# Editing an antibody against an archaeal UspA domain

The surface this antibody Fv covers takes in the target's N-terminus, an acidic loop, the end of a helix and a largely hydrophobic C-terminal strand. The target is a UspA domain-containing protein from Archaea. Every structure here is computed, and each outcome is a predicted change in binding rather than a measurement.

Target sequence: MKKVLVAVDGSEYSERAFEYSFEDAKKLNHKLKILSVVQSTAYGGEILERALKSRVKRAEEFTEKLKKKAEKEGVDVDSKIITGVNVSTEIAKFAEENDYDLIVMGSRGKTELGTIHLGSVSEGVVRRAHCSVLIVR

Starting antibody: VH: EVHLVESGGALVKPGGSLKLSCAASGFEVSKRTMSWVRQTPDKRLEWVATIGRKESRIYYPDSVKGQFTISRDNAKNTLYLQMSSLKSEDTAMYYCSILRRRGMAYWGQGTSVTVSS VL: DVLMTQTPLSLPVSLGDQASISCKSSQSLQVVILALLREWYLQKPGQSPKLLVYKNFLRASGVPDRFSGSGSGTDFTLKISRVEAEDLGTYYCFQSFLISAAFGGGTKLEIK

The two are predicted to dock like this:
Amino acid sequence: MKKVLVAVDGSEYSERAFEYSFEDAKKLNHKLKILSVVQSTAYGGEILERALKSRVKRAEEFTEKLKKKAEKEGVDVDSKIITGVNVSTEIAKFAEENDYDLIVMGSRGKTELGTIHLGSVSEGVVRRAHCSVLIVR
Amino acid sequence: EVHLVESGGALVKPGGSLKLSCAASGFEVSKRTMSWVRQTPDKRLEWVATIGRKESRIYYPDSVKGQFTISRDNAKNTLYLQMSSLKSEDTAMYYCSILRRRGMAYWGQGTSVTVSS
Amino acid sequence: DVLMTQTPLSLPVSLGDQASISCKSSQSLQVVILALLREWYLQKPGQSPKLLVYKNFLRASGVPDRFSGSGSGTDFTLKISRVEAEDLGTYYCFQSFLISAAFGGGTKLEIK
Repeated sequence: MKKVLVAVDGSEYSERAFEYSFEDAKKLNHKLKILSVVQSTAYGGEILERALKSRVKRAEEFTEKLKKKAEKEGVDVDSKIITGVNVSTEIAKFAEENDYDLIVMGSRGKTELGTIHLGSVSEGVVRRAHCSVLIVR
Repeated sequence: EVHLVESGGALVKPGGSLKLSCAASGFEVSKRTMSWVRQTPDKRLEWVATIGRKESRIYYPDSVKGQFTISRDNAKNTLYLQMSSLKSEDTAMYYCSILRRRGMAYWGQGTSVTVSS
Repeated sequence: DVLMTQTPLSLPVSLGDQASISCKSSQSLQVVILALLREWYLQKPGQSPKLLVYKNFLRASGVPDRFSGSGSGTDFTLKISRVEAEDLGTYYCFQSFLISAAFGGGTKLEIK
């Protein structure tokens, strides 16, 4: 059984990445987990901690929305929210520590000629990940 | 130094069975995802099995599903491929390999299996 | 299972030439999905395959920068900017996506 990690940030691009992986998980019996990494700063303090808690709550809301979508179609999907200074590093680290086979992410993409333009987070994940990375537009 | 040595290849008749071994050194087989890949006489490469760090993470292509079984013995640091109901199209050089963050970076030298009347 | 169509089957070159090898995946993707699941291998006679490129475009350790991978969707390409004698052999593309994995049929890079 393949383990698939879908990294989401609440954007419609990451939501499309989830929907793609969810449809494949239904067909292929994959174990799917939603990961959201909420960016924090190296200079943490009480004021920044309260702002971080607010962003974590928003992440909880959009990941729960995706889980409910999957539940309506009978697919059990787990989720995790973590915080970190470097989002791409945290995604790659989580995937490696938990033995994921595939990372799925959304991206805007900017070329119409078949050349990929990756955002900074997705490029960082591609370079750091121990496993294959699928970019969904 | 990572080293992989395949063995157990033989000439067998159609319908026969064979168990291949891949002796590993320089790493622990229990801590790596490992694969078998075969190369047929026309030089085509085919992935035929993968075993993850956990035994529940075993994968086969449809072409050999139900025919091949991958396993390992952690105490002997050895990977196995049990093959049954062998057919002429199973004739190939069989390689074991290690899956890492960079694909299949380590391969053995191979062991030859011939299925012929 | 995914079928990988690799072209050309044979690629005769002179040393110093540019070389280009293409692969197409039979996997029908309806959206522009950028599959960073592609690898390239070189097999020299009498040797096991060696990884050259992974994740479409990242070079494996020790692979010279004259090798570059590119592509998106179902199509991807390996280019060699200036062929050297050590580059001769058979090249294979490989795609792994979920539970499906396949090699291309191979391209023999050889001297004219």

Numbering runs sequentially along each chain, not by an antibody convention. At the start, heavy-chain CDR-H2 faces the acidic loop, light-chain CDR-L1 follows the strand, CDR-L2 meets the helix and CDR-L3 lies by the N-terminus. Each design is compared with the running best, initially this starting antibody.

## Light-chain Leu58 to Ser and Ile99 to Val

For this variant, the predicted binding affinity declines. Leu58 in CDR-L2 rests against target Arg127, and Ile99 in CDR-L3 against target Lys2. Both edits shrink side chains that may cover the hydrocarbon stems of these basic residues, but the variant has no reliable pose to confirm that explanation. Neither is kept.

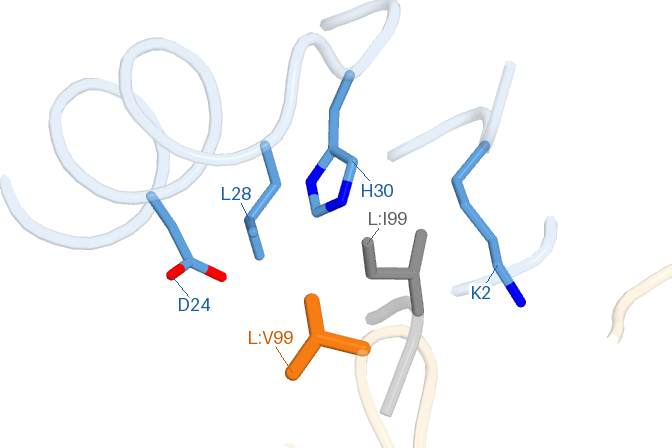
Light-chain Ile99 to Val near target Lys2, Asp24, Leu28 and His30, with the old side chain gray, the new one orange and target residues blue. Throughout, dashed lines are the polar contacts of just the one model drawn; the discussion ignores those that don't recur across predictions.

## Light-chain Leu58 to Ile and Leu98 to Ala

If these edits are made, binding to the target is likely to be poorer. Leu58 lies against target Arg127, while Leu98 in CDR-L3 touches target His30 and hydrogen-bonds through its backbone to Lys2. Altered branching or lost bulk could matter, but the variant cannot be placed with confidence. The starting antibody stays.

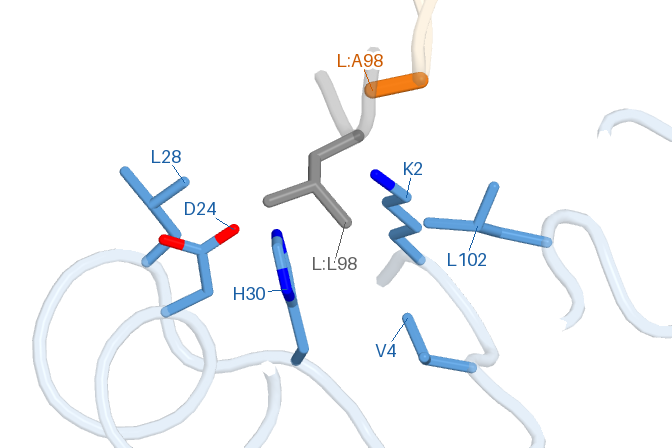
Light-chain Leu98 to Ala near target Lys2, Val4, His30 and Leu102.

## Heavy-chain Gly52 to Lys and light-chain Ile99 to Gly

Where these edits are made, the binder's predicted affinity climbs. Gly52 in CDR-H2 has no lasting contact, whereas lysine forms salt bridges with target Asp99 and Asp101. Light-chain Gly99 gives up most of isoleucine's contact with target Lys2. Light-chain Leu34 and Leu36 also lose their backbone bonds to the target strand.

Positive charge beside the acidic loop is a plausible source of the gain, though neither edit is tested alone. Both enter the running best.

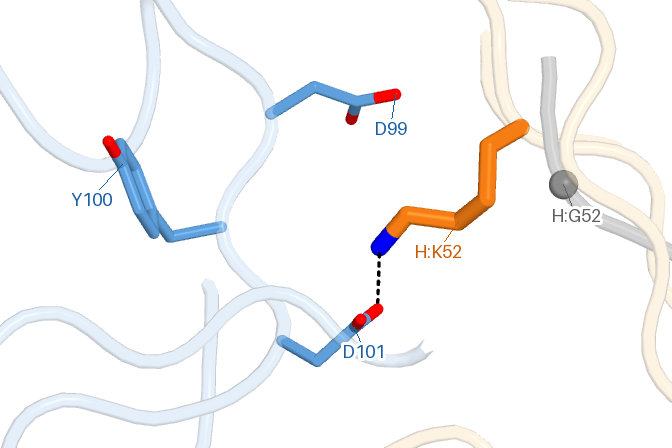
Heavy-chain Gly52 to Lys beside target Asp99, Tyr100 and Asp101.

## Light-chain Leu98 to Ala and Ser100 to Asn

For this variant, the computed affinity holds steady. Leu98 now sits against target Lys2 and Leu102, with a backbone bond to Lys2; alanine only grazes them. Position 100, also in CDR-L3, skims Lys2 as either serine or asparagine. The leucine's contacts seem dispensable in this setting, but the edits are not kept.

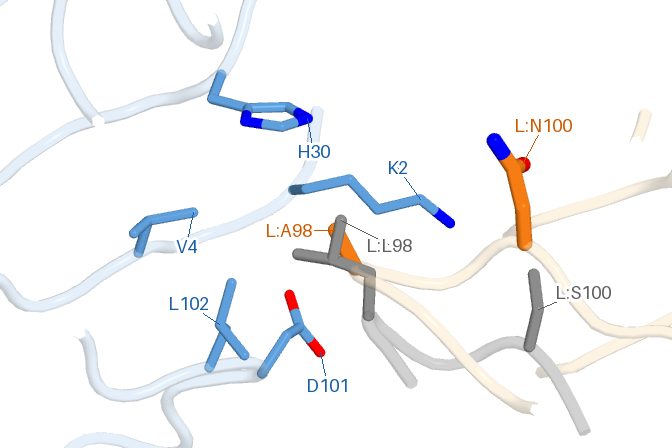
Light-chain Leu98 to Ala and Ser100 to Asn near target Lys2, Asp101 and Leu102.

## Heavy-chain Tyr59 to Leu and light-chain Gly99 to Phe

With these edits, binding is likely to be poorer. Tyr59 in CDR-H2 lies against target Lys2 and hydrogen-bonds to Asp101; leucine, lacking the ring and hydroxyl, only brushes Asp101. Phe99 reaches target Leu28 and makes a backbone bond to Lys2, but the pose shifts and heavy-chain Lys52 loses its salt bridge to target Asp99. Either edit could be responsible, and both are dropped.

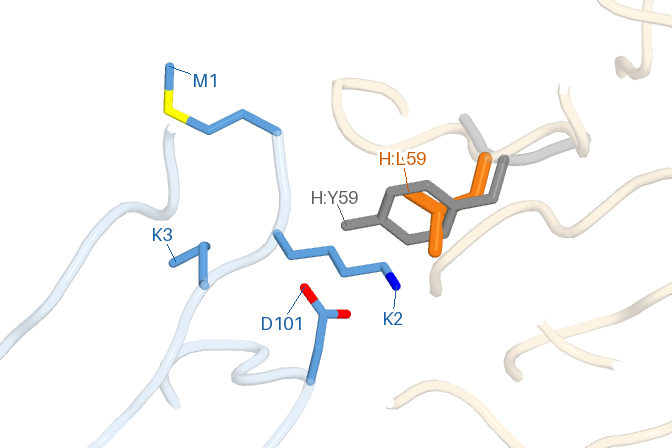
Heavy-chain Tyr59 to Leu near target Met1, Lys2, Lys3 and Asp101.

## Heavy-chain Arg57 to Trp and light-chain Lys55 to Trp

Where both tryptophans are introduced, predicted affinity falls sharply. Arg57 in CDR-H2 forms salt bridges with target Asp99 and Asp101, despite the like charge of target Lys3 nearby. Lys55 in CDR-L2 bonds to the backbone of target Val126, Arg127 and Ala129 at the helix end, where exposed carbonyls suit a positive group. Bulky neutral rings probably replace these interactions poorly, though no trustworthy pose emerges. The running best stands.

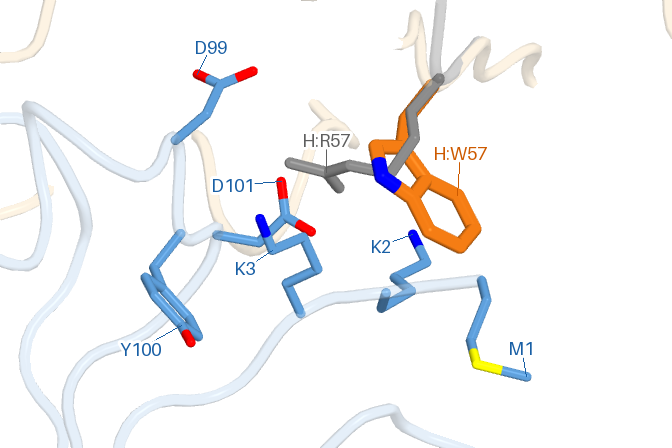
Heavy-chain Arg57 to Trp near target Lys3, Asp99 and Asp101, with the variant laid onto the earlier design's pose.

## Heavy-chain Arg57 to Leu and light-chain Ile33 to Val

For this variant, the modelled affinity declines. Leu57 still touches target Lys3 but cannot make arginine's salt bridges. In CDR-L1, Ile33 contacts target Ile116, Ile135 and Arg137 and now pairs with the Ile135 backbone; the shorter valine keeps only the Arg137 contact. Lost charge and thinner hydrophobic contact may both contribute, and neither edit is retained.

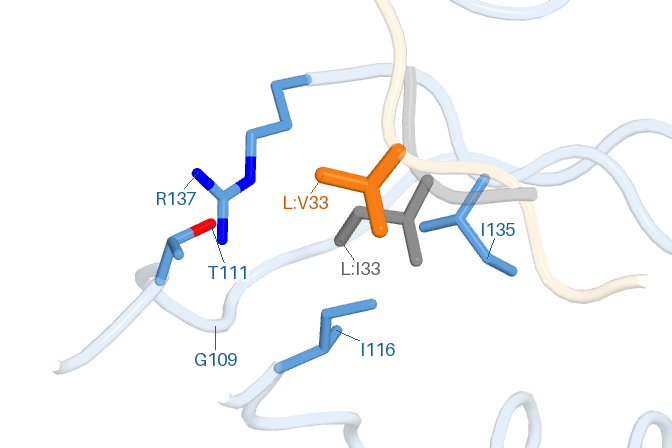
Light-chain Ile33 to Val near target Ile116, Ile135 and Arg137.

## Light-chain Ala35 to Ile and Ser96 to Glu

If these edits are made, binding is expected to be better. Ala35 in CDR-L1 touches target Val126 and pairs with the Val133 backbone, whereas isoleucine only grazes Val133. Position 96 in CDR-L3 keeps its backbone bond to target Ser132. Isoleucine generally suits strand-like, hydrophobic surroundings, but these contacts do not explain the gain. Both edits join the running best.

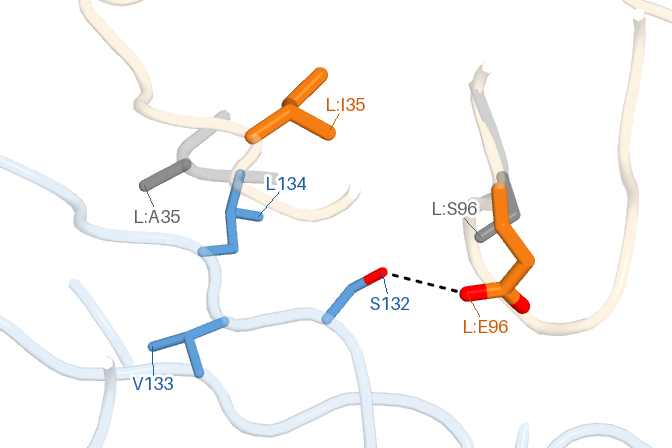
Light-chain Ala35 to Ile and Ser96 to Glu near target Ser132, Val133 and Leu134, with the earlier binder laid onto the variant's pose.

## Heavy-chain Arg53 to His and light-chain Lys55 to Glu

Where this pair is introduced, predicted affinity drops steeply. Arg53 in CDR-H2 hydrogen-bonds with target Glu96 and Asp99, which histidine scarcely reaches. Glu55 loses lysine's bonds to the backbone of target Arg127 and Ala129, and heavy-chain Arg101 loses its salt bridge to target Glu96. The acidic loop and helix end both appear to prefer positive partners. The pair is discarded.

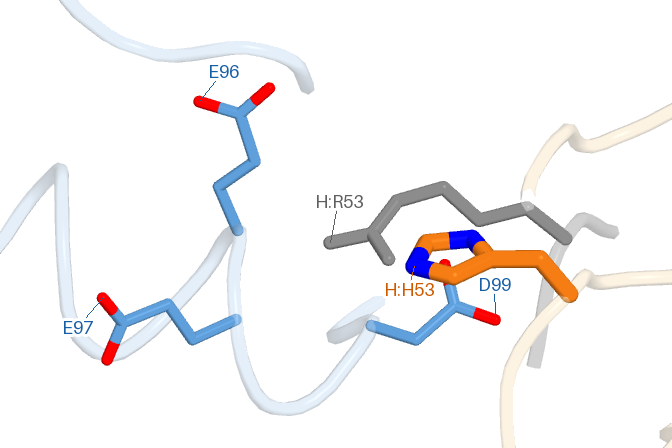
Heavy-chain Arg53 to His beside target Glu96, Glu97 and Asp99.

## Heavy-chain Arg57 to Lys and light-chain Leu36 to Asp

For this variant, the computed affinity declines greatly. Lysine keeps the charge of Arg57 but lacks the forked group that engages target Asp99 and Asp101. In CDR-L1, aspartate puts a charge where Leu36 meets hydrophobic target Val126. Either could be costly, and without a dependable pose the cause stays uncertain. Neither carries forward.

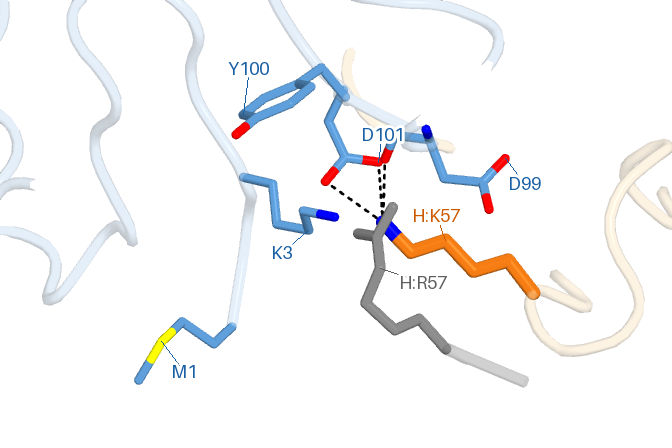
Heavy-chain Arg57 to Lys near target Lys3, Asp99 and Asp101.

## Heavy-chain Arg57 to Gln and Tyr59 to Val

If both edits are made, binding is likely to be poorer. Gln57 merely brushes target Asp101, without arginine's salt bridges. Val59 loses tyrosine's hydrogen bond to Asp101 and only skims target Lys2. Heavy-chain Arg53 gains a salt bridge to target Asp99, apparently too little to compensate. The running best is unchanged.

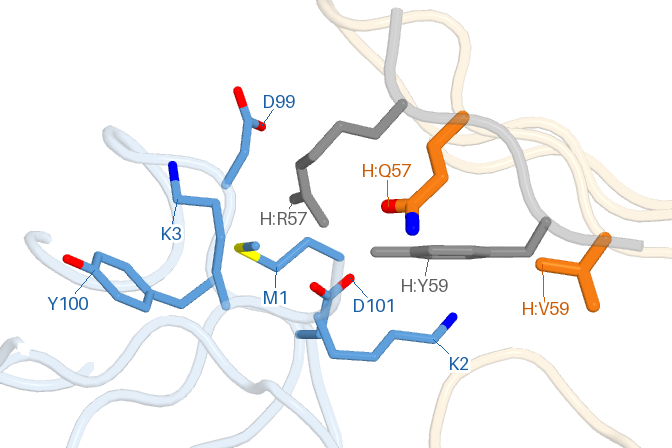
Heavy-chain Arg57 to Gln and Tyr59 to Val near target Lys2, Lys3, Asp99 and Asp101.

## Heavy-chain Arg102 to His and light-chain Ser100 to Asp

Where these edits are made, predicted affinity is preserved. Position 102 in CDR-H3 has no persistent target contact before or after. Light-chain Asp100 turns serine's hydrogen bond with target Lys2 into a salt bridge, perhaps gaining little because charged groups must shed water to pair. The edits are not adopted.

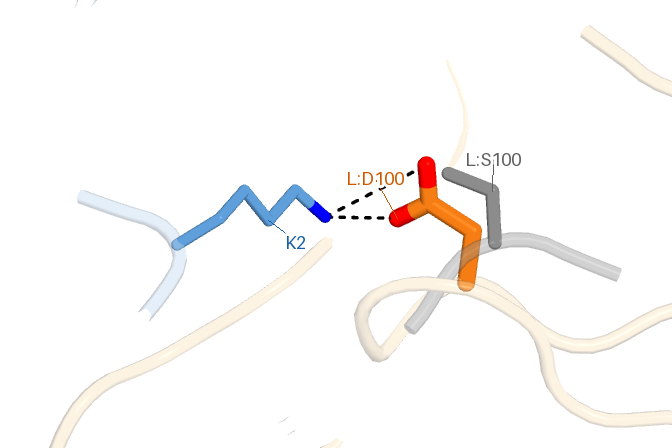
Light-chain Ser100 to Asp beside target Lys2.

## Light-chain Val31 to Gly and Leu36 to Pro

For this variant, the predicted affinity improves greatly. Val31 has no stable contact, and glycine only grazes target Arg137. Proline gives up leucine's contact with target Val126 and skims Ser132. Elsewhere in the light chain, Ile33 gains contact with target Ile135, Phe97 with Ser132, and framework Ser72 bonds to the Gly114 backbone, while Glu96 loses its bond to Ser132.

Flexible glycine and rigid proline may together help CDR-L1 settle along the strand. Both enter the running best.

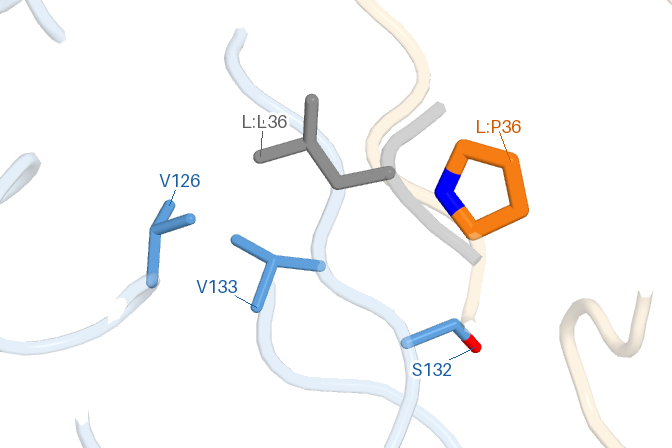
Light-chain Leu36 to Pro near target Val126, Ser132 and Val133.

## Light-chain Glu96 to Asn and Gly99 to Phe

With these edits, binding is expected to be much poorer. Position 96 only brushes target Ser132 either way. Phe99 presses against target Lys2 and Asp101, which glycine hardly touches, but heavy-chain Lys52 and Arg53 lose contacts with target Asp99, and light-chain Ile33 loses Ile135. The ring may unsettle the wider interface. Both edits are dropped.

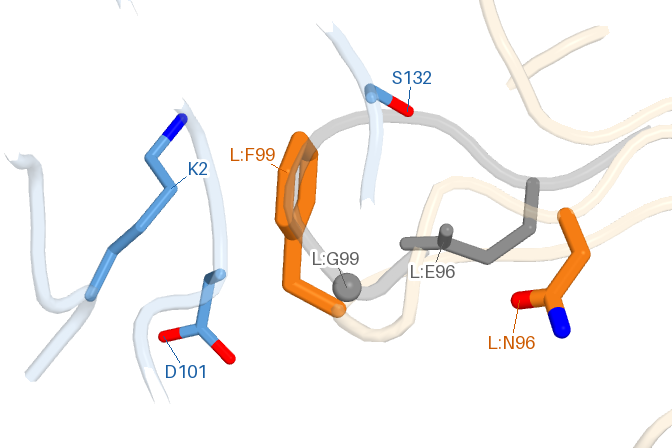
Light-chain Glu96 to Asn and Gly99 to Phe near target Lys2, Asp101 and Ser132.

## Heavy-chain Tyr59 to Val and light-chain Lys55 to Gln

Where these edits are made, modelled affinity slips. Val59 loses tyrosine's hydrogen bonds to target Met1 and Asp101. Gln55 keeps the bond to the target Arg127 backbone but not to Ala129, suggesting that a neutral amide only partly replaces lysine. Heavy-chain Lys52 also loses its salt bridge to target Asp99. The running best remains.

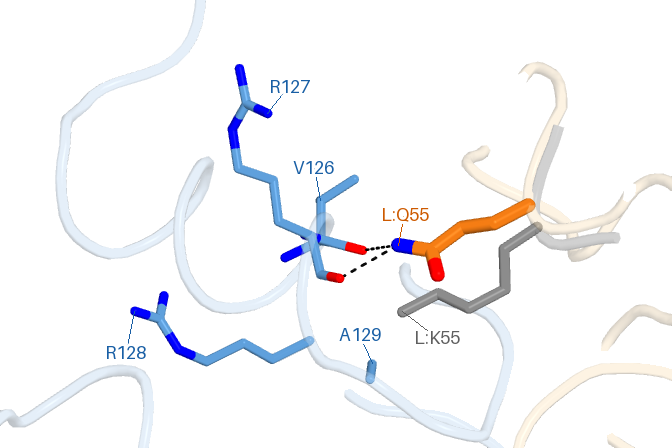
Light-chain Lys55 to Gln beside target Val126, Arg127, Arg128 and Ala129.

## Light-chain Leu34 to Phe and Ser100 to Trp

For this variant, the computed affinity declines sharply. Phe34 in CDR-L1 touches target Leu134 as leucine does, while Trp100 loses serine's hydrogen bond to target Lys2. Light-chain Phe97 loses contact with Leu134, and Ser72 its bond to target Gly114. The larger rings may crowd their neighbors, and neither is kept.

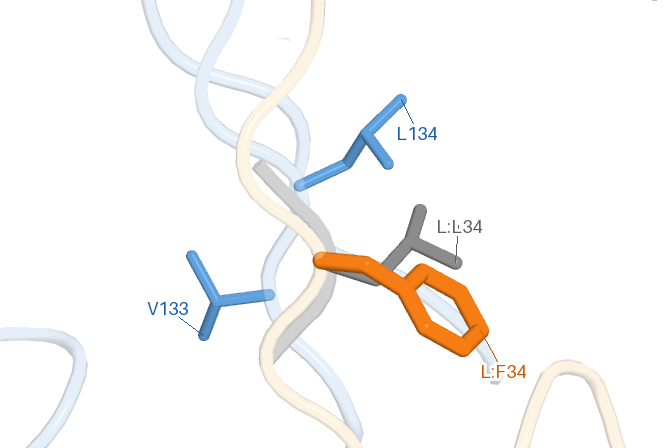
Light-chain Leu34 to Phe beside target Val133 and Leu134.

## Light-chain Gly99 to Phe and Ser100 to Asn

If these edits are made, binding is likely to be far poorer. Phe99 spreads across target Lys2, His30, Asp101 and Leu102, while Asn100 loses serine's bond to Lys2. Heavy-chain Arg53 loses its backbone bond to target Asp99, and light-chain Ile33 and Phe97 lose target Ile135 and Leu102, respectively. Phe99 accompanies a decline with every partner edit, which suggests its added contacts come at the expense of others. The pair is not retained.

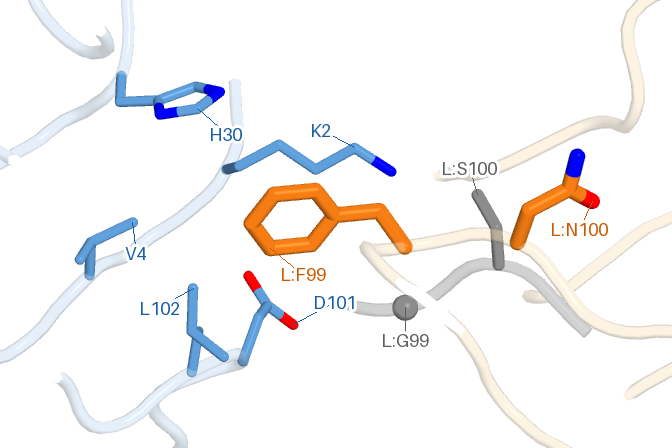
Light-chain Gly99 to Phe and Ser100 to Asn near target Lys2, His30, Asp101 and Leu102.

## The resulting antibody

The best design overall carries heavy-chain Gly52 to Lys and light-chain Val31 to Gly, Ala35 to Ile, Leu36 to Pro, Ser96 to Glu and Ile99 to Gly. It is predicted to bind far better than the start, with a confidently modelled interface.

Final antibody: VH: EVHLVESGGALVKPGGSLKLSCAASGFEVSKRTMSWVRQTPDKRLEWVATIKRKESRIYYPDSVKGQFTISRDNAKNTLYLQMSSLKSEDTAMYYCSILRRRGMAYWGQGTSVTVSS VL: DVLMTQTPLSLPVSLGDQASISCKSSQSLQGVILIPLREWYLQKPGQSPKLLVYKNFLRASGVPDRFSGSGSGTDFTLKISRVEAEDLGTYYCFQEFLGSAAFGGGTKLEIK

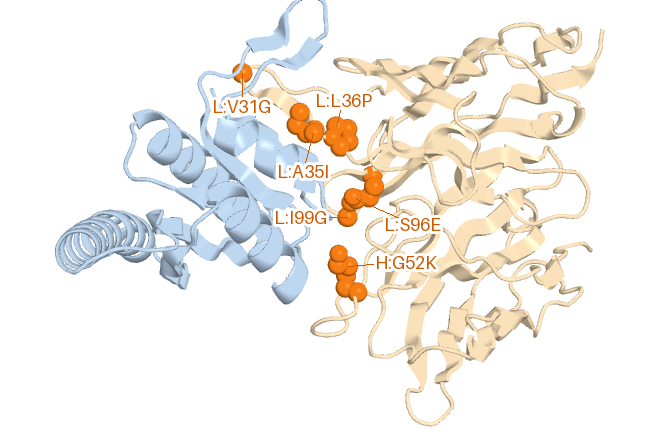
The whole final complex, with the target pale blue, the binder pale orange and side chains that differ from the start as orange spheres.

## What this target wants from a binder

At the target's acidic patch, the predictions favor long, positive side chains: heavy-chain Lys52 and Arg57 at Asp99 and Asp101, and Arg53 and Arg101 near Glu96. Heavy-chain Tyr59 adds a ring against target Lys2 and a hydroxyl for Asp101. At the helix end, they favor light-chain Lys55, whose amine meets the target backbone.

Along the target's Val133 to Arg137 stretch, they favor aliphatic side chains at light-chain positions 32 to 35, flanked by Gly31 and Pro36. In the final model, Ile33 and Ile35 pair with the strand's backbone, while light-chain Phe97 covers target Leu102 and Leu134.

The predictions disfavor replacing heavy-chain Arg57 or Tyr59 or light-chain Lys55, and putting phenylalanine at light-chain position 99. They also caution against an acid at light-chain position 36 and large rings at 34 and 100. Because every edit comes paired, these preferences are inferences, firmest where they recur with different partners.